# Side-chain substitutions in a nanobody against a GNAT acetyltransferase

The target is a GNAT family N-acetyltransferase from Halobacteria.

Target sequence: MTGGAGRRIEVREAAGNDALDVRRVLDGALLEVPEELDERIRAGEVLVSTDDGAVTGALVLDGSRVEAVAVRPRRRGNGIGSELVAAAAERVDGPLAADFRPDVRPFYESLGFEVEEAENDGNGGTEGVDHLRGRLHQGLD

Starting nanobody, numbered sequentially along the chain: QVQLVESGGGLVQAGGSLRLSCAASGSIANAFLVGWYRQAPGKQRELVAAIFRNGKTYYADSVKGRFTLSRDNAKNTVYLQMNSLKPEDTAVYYCNVIKGSSYWGQGTQVTVSS

Backbone model:
């Protein structure tokens, strides 16, 4: 039974008391937790998604770049990542950028990012392609 | 508040077609995302197709070439045309609109028999 009216996913700026939960969500996705996370939260650079008050996902912005976005594993597939990205898009002028490993490319494409060829990645030799760059272009309807 | 009502689901033979409709009670113009998810028994819900605010579209690899998403902003309606249906497409299909908030329909069952 899926939820109808009454889904309680909300996206907001993180507050100071969200810091532990943000760390947990990022750690659970094997992402590096930003240095000085408390300061990033105070600067309004961290968004959280909540379900009836419980943190379900987090997004960290660095200007117009998505530095990190993660959703708790049991909450994936419910559009939470898209809600976080939508909220981030409202906060920036122009496109959102992201850099990510190739194995998570489908995740970013499902969030609307268009993948670009990175200039310094993938020389075909021993270095290989470590990261891809994506952009979410904001259009007018 | 936007309410979403899906219709068009049902039982169909493999190889057949269905057209799902999602009527919104409010404007879907400028929505960040309008699209469809599906959930098969015992599986996580997955994004099937989406139209983003910038006009780009997304289709899951499993449905590319068979499903077509469209919208009619004047009627506040989203459509999913499903052709060449396979038993693996059996699922409850949910309409999703993200515009300020995320809105979901109640779902419509699609069953594809072999």
């Amino acid at each position: 039974m899926t939820g109808g009216a009454g889904r309680r996913i909300e996206v907001r700026e993180a507050a100071g008391n969200d810091a532990l939960d943000v760390r947990r969500v990022l750690d659970g996705a094997l992402l590096e937790v930003p240095e000085e996370l408390d300061e990033r939260i105070r600067a309004g650079e961290v968004l959280v998604s909540t379900d009836d008050g419980a943190v379900t996902g987090a997004l960290v912005l660095d200007g117009s770049r998505v530095e990190a976005v993660a959703v708790r594993p049991r909450r994936r597939g419910n559009g939470i990542g898209s809600e976080l990205v939508a909220a981030a898009a409202e906060r920036v002028d122009g496109p959102l950028a992201a850099d990510f490993r190739p194995d998570v490319r489908p995740f970013y494409e499902s969030l609307g990012f268009e993948v670009e060829e990175a200039e310094n990645d993938g020389n075909g030799g021993t270095e290989g392609v470590d990261h891809l760059r994506g952009r979410l272009h904001q259009g007018l309807d | 508040q936007v309410q979403l009502v899906e219709s068009g689901g049902g039982l169909v033979q493999a190889g057949g077609s269905l057209r799902l409709s999602c009527a919104a009670s409010g404007s879907i113009a400028n929505a960040f995302l309008v699209g469809w998810y599906r959930q098969a028994p015992g599986k996580q819900r997955e994004l099937v197709a989406a139209i983003f605010r910038n006009g780009k579209t997304y289709y899951a690899d499993s449905v590319k070439g068979r499903f077509t998403l469209s919208r009619d902003n004047a009627k506040n309606t989203v459509y999913l045309q499903m052709n060449s249906l396979k038993p693996e497409d059996t699922a409850v299909y949910y309409c999703n609109v993200i515009k300020g908030s995320s809105y979901w329909g109640q779902g419509t069952q699609v069953t594809v028999s072999s």

All structures and binding outcomes here are computed predictions, and none comes from a laboratory measurement.

## 1. I98→H

The substitution I98→H in the nanobody's CDR3 is predicted to weaken binding greatly relative to the parent, the best design so far and here the starting nanobody. I98 rests against the target's helical residues S82 and E83, whereas the histidine variant cannot be placed reliably on the target. A flat, polar ring is probably a poor replacement for a branched hydrocarbon against this helix. The parent keeps I98.

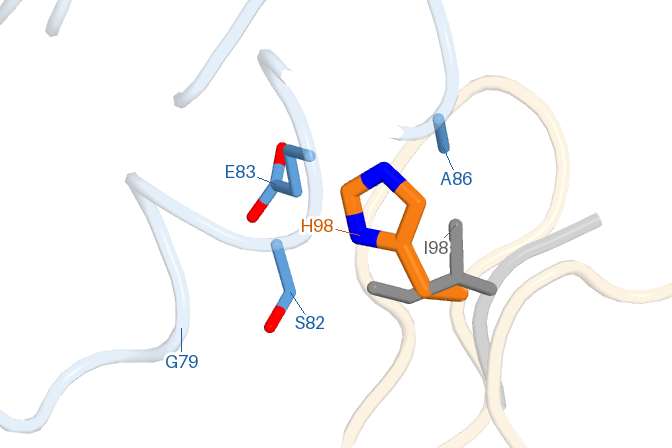
I98→H overlaid on the parent's pose near target S82 and E83, with the old side chain gray, the new one orange and target residues blue. Each close-up shows one of several predicted models, with close polar atoms joined by dashes; the text counts only contacts that most of the models share.

## 2. R53→H

For R53→H in CDR2, the predicted effect is strongly negative. The parent's arginine forms a salt bridge with target E90 and a hydrogen bond to target Q138, but the variant has no dependable bound structure. Histidine is shorter and mostly uncharged at neutral pH, so it likely cannot maintain the ion pair. R53 stays.

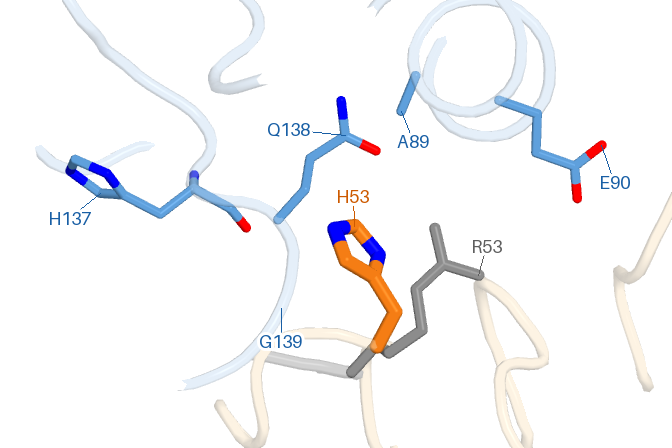
R53→H beside target E90 and Q138.

## 3. F32→L

Replacing F32 in CDR1 with leucine is predicted to weaken binding sharply. The phenyl ring lies on a hydrophobic patch formed by target V85, A86 and L136. With leucine, the nanobody's position becomes uncertain, which suggests that this patch needs the breadth of a ring as well as a nonpolar surface. The variant is discarded.

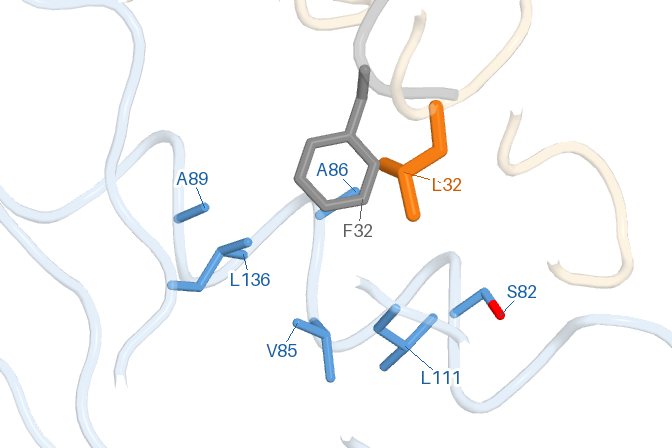
F32→L among target V85, A86 and L136.

## 4. N30→S

The CDR1 substitution N30→S has a large negative predicted effect. N30 makes no consistent contact with the target, yet the serine variant yields no trustworthy complex. The contacts do not explain this result, and the parent is retained.

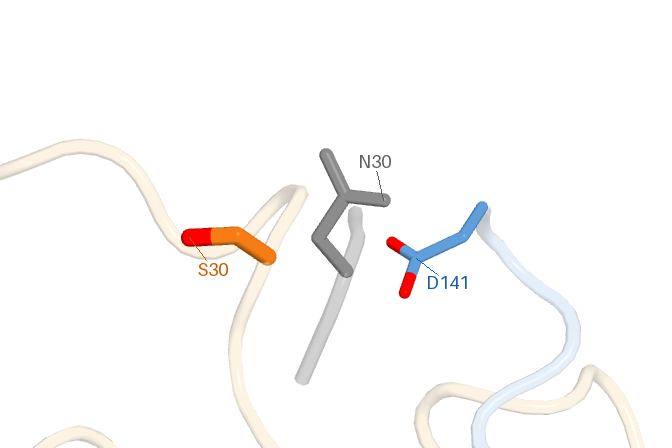
N30→S with target D141.

## 5. Y58→W

Y58→W, in CDR2, is predicted to weaken binding substantially. The tyrosine lies against E109 and S110 on a target helix, while the tryptophan variant settles into no clear binding mode. Aromatic character alone appears insufficient, perhaps because the larger indole fits this surface poorly. Y58 is kept.

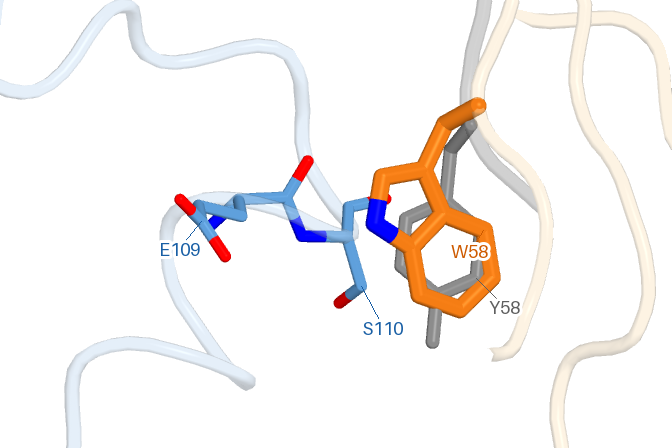
Y58→W beside target E109 and S110.

## 6. Y58→I

With Y58→I, the predicted effect is again strongly negative. No reliable complex emerges to show what replaces the tyrosine's packing against target E109 and S110. Isoleucine is short and branched, and it probably cannot present the same flat face to the helix. The parent is unchanged.

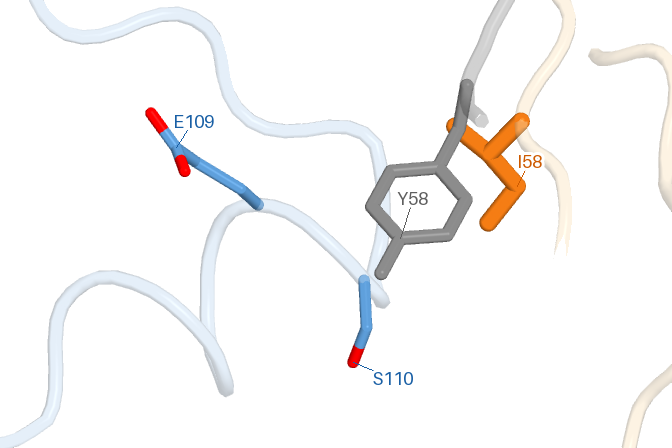
Y58→I beside target E109 and S110.

## 7. N54→I

The CDR2 variant N54→I is predicted to weaken binding markedly. N54 lies against target H137 and hydrogen-bonds to its backbone, whereas the variant's placement is unresolved. Isoleucine has no side-chain donor or acceptor, so it may leave a polar backbone group of this target loop covered but unpaired. The asparagine remains.

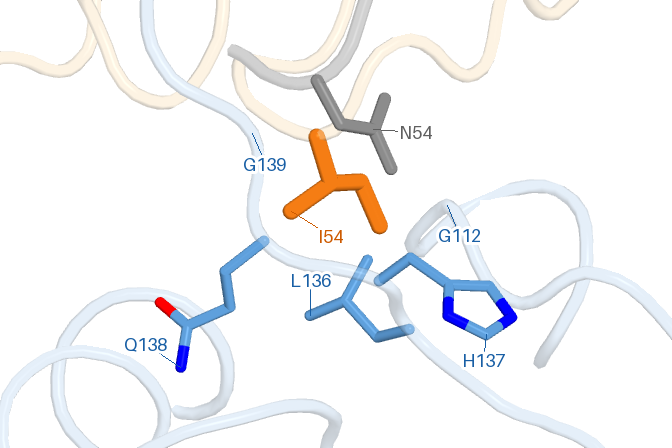
N54→I overlaid on the parent's pose near target G112, H137 and Q138.

## 8. R53→W

Tryptophan in place of R53 has a large negative predicted effect. The variant lacks a credible bound arrangement, and its neutral indole cannot reproduce the salt bridge to target E90. Together with the histidine result, this suggests that the position needs arginine's positive charge and flexible reach more than simple bulk. R53 is retained.

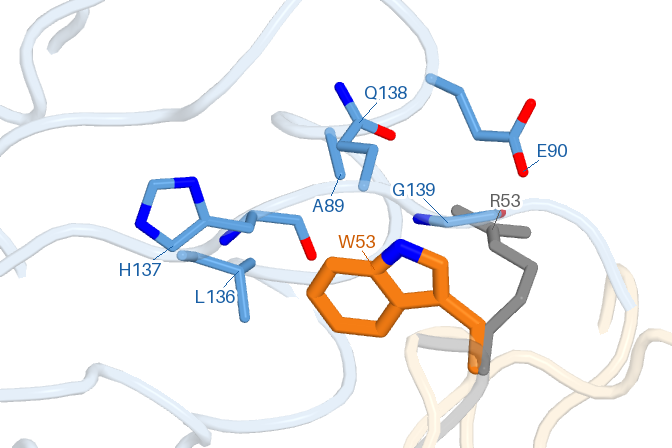
R53→W overlaid on the parent's pose near target E90 and Q138.

## 9. N30→K

N30→K is predicted to weaken binding severely. As with serine, the complex becomes uncertain even though the original asparagine has no steady partner on the target. Since both a small neutral residue and a long charged one fare badly, N30 may help to shape CDR1, although the contacts cannot establish this. The variant is set aside.

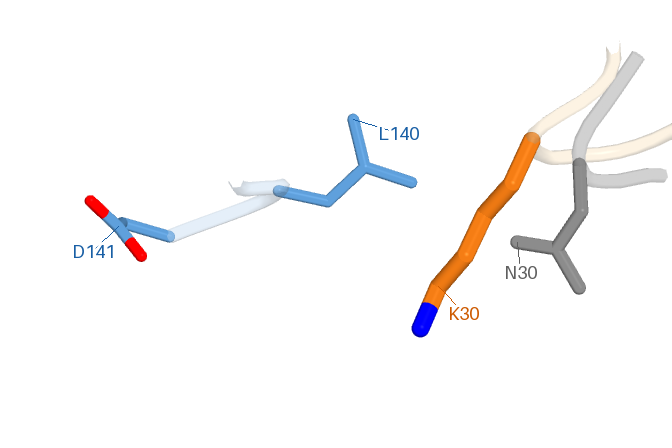
N30→K with target L140 and D141.

## 10. L33→R

The substitution L33→R in CDR1 is predicted to strengthen binding. Leucine only grazes target S82, whereas arginine forms a hydrogen bond with it. A long side chain tipped with hydrogen-bond donors seems better matched to this polar part of the helix.

Other contacts shift as well. The nanobody's Q44 now lies against target R76, while its Y37 leaves target G79 and its S102 loses a hydrogen bond to target E83. Despite these losses, the variant becomes the new parent.

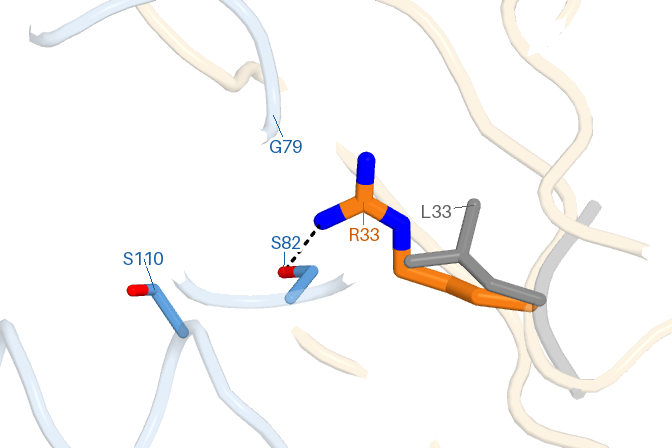
L33→R with target G79, S82 and S110.

## 11. Y58→T

In the parent that now carries R33, Y58→T has a strongly negative predicted effect. The tyrosine's contact with target E109 and S110 gives way to a complex that cannot be modelled with confidence. Threonine offers a hydroxyl, but on a much shorter side chain with no ring. The results for tryptophan, isoleucine and threonine together suggest a need for tyrosine's particular size and shape, and Y58 stays.

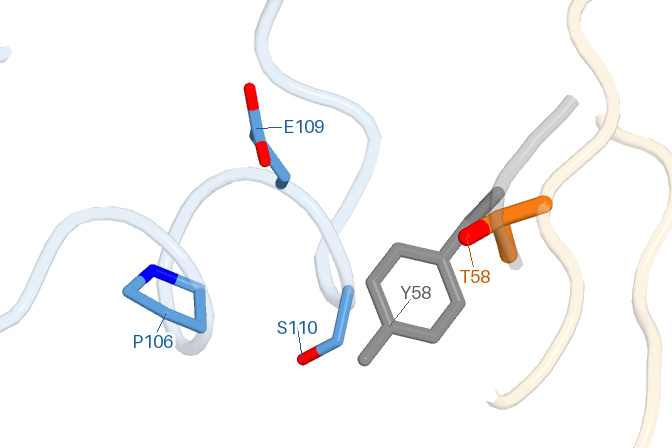
Y58→T with target P106, E109 and S110.

## 12. S102→G

For S102→G in CDR3, the predicted effect is positive. The parent's serine merely rests against target E83, whereas glycine hydrogen-bonds to that residue through its own backbone. Removing the side chain probably gives the loop the room or flexibility to point a backbone amide at the glutamate. G102 joins R33 in the new parent.

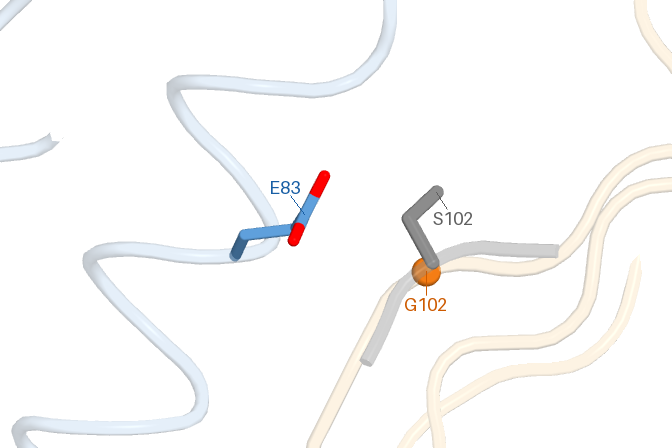
S102→G beside target E83.

## 13. F32→A

Trimming F32 to alanine is predicted to weaken binding greatly. A methyl group can cover little of the target surface that the ring occupies at V85, A86 and L136, and the variant finds no well-defined position. This agrees with the leucine result, since both smaller side chains probably leave the hydrophobic patch underfilled. The parent keeps F32.

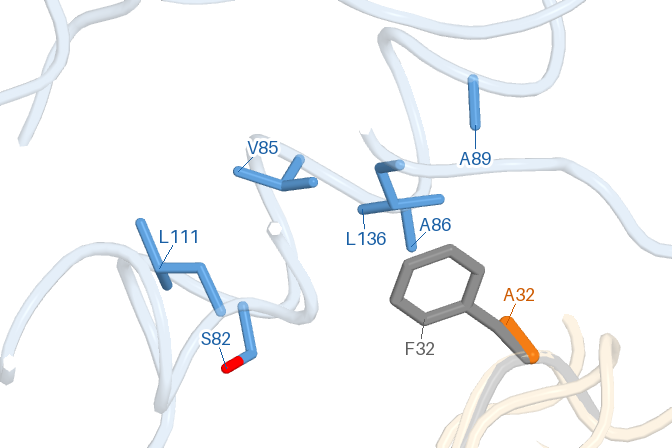
F32→A overlaid on the parent's pose near target V85, A86 and L136.

## 14. F52→I

F52→I, in CDR2, is predicted to strengthen binding. Phenylalanine contacts target L111 and G112, where a helix ends and a loop begins. Isoleucine keeps these contacts and also touches target S110.

Nearby, the nanobody's R33 gains hydrogen bonds to the side chain and backbone of target S110, and its N54 gains one to the backbone of target G112. Packing is lost between nanobody Q44 and target R76, and between nanobody N54 and target H137. The more compact side chain plausibly lets its polar neighbors approach the end of the helix. I52 is carried forward with R33 and G102.

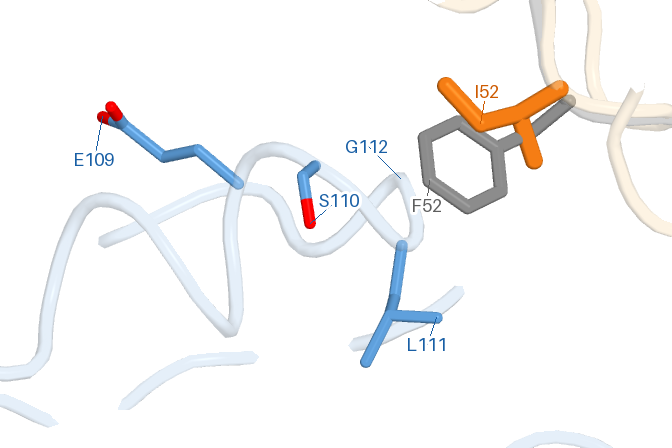
F52→I beside target S110, L111 and G112.

## 15. Y103→E

The predicted effect of Y103→E in CDR3 is roughly neutral. Tyrosine lies against R7 in a loop near the target's N-terminus, while glutamate makes no lasting target contact despite being opposite in charge to the arginine. The tyrosine's packing therefore seems to contribute little, and a nearby complementary charge does not guarantee a salt bridge. With no clear gain, the parent keeps Y103.

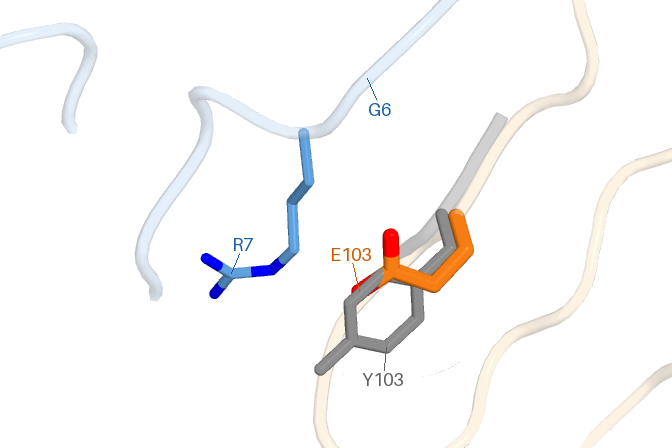
Y103→E with target G6 and R7.

## What the target favors

The best design combines L33→R, F52→I and S102→G. It is predicted to bind much more strongly than the starting nanobody, and its interface is modelled with confidence.

Final nanobody sequence: QVQLVESGGGLVQAGGSLRLSCAASGSIANAFRVGWYRQAPGKQRELVAAIIRNGKTYYADSVKGRFTLSRDNAKNTVYLQMNSLKPEDTAVYYCNVIKGSGYWGQGTQVTVSS

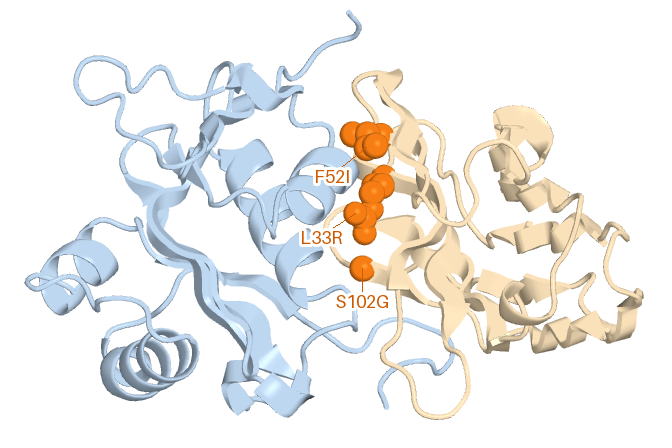
The final complex, with the target pale blue, the nanobody pale orange and the side chains that differ from the start as orange spheres.

The predictions favor a set of closely matched nonpolar contacts. Nanobody position 32 calls for a broad ring over target A86 and L136, position 58 for tyrosine against target E109 and S110, and position 98 for isoleucine rather than histidine against target S82. At position 52, a compact branched side chain suits target S110, L111 and G112 better than a phenyl ring.

Among the polar contacts, the predictions favor arginine at nanobody position 53 to pair with target E90, and another at 33 to hydrogen-bond with target S82 and S110. Asparagine at 54 engages the target backbone at G112 and H137, while glycine at 102 offers its own backbone to target E83. Position 103 appears more permissive, accepting either tyrosine or glutamate.

The changes to avoid, on these predictions, are shrinking the nanobody's F32, exchanging Y58 for a larger ring or a short branched residue, putting histidine at 98, removing the charge of R53 and making position 54 nonpolar. N30 is also best left in place, even though it has no steady contact with the target.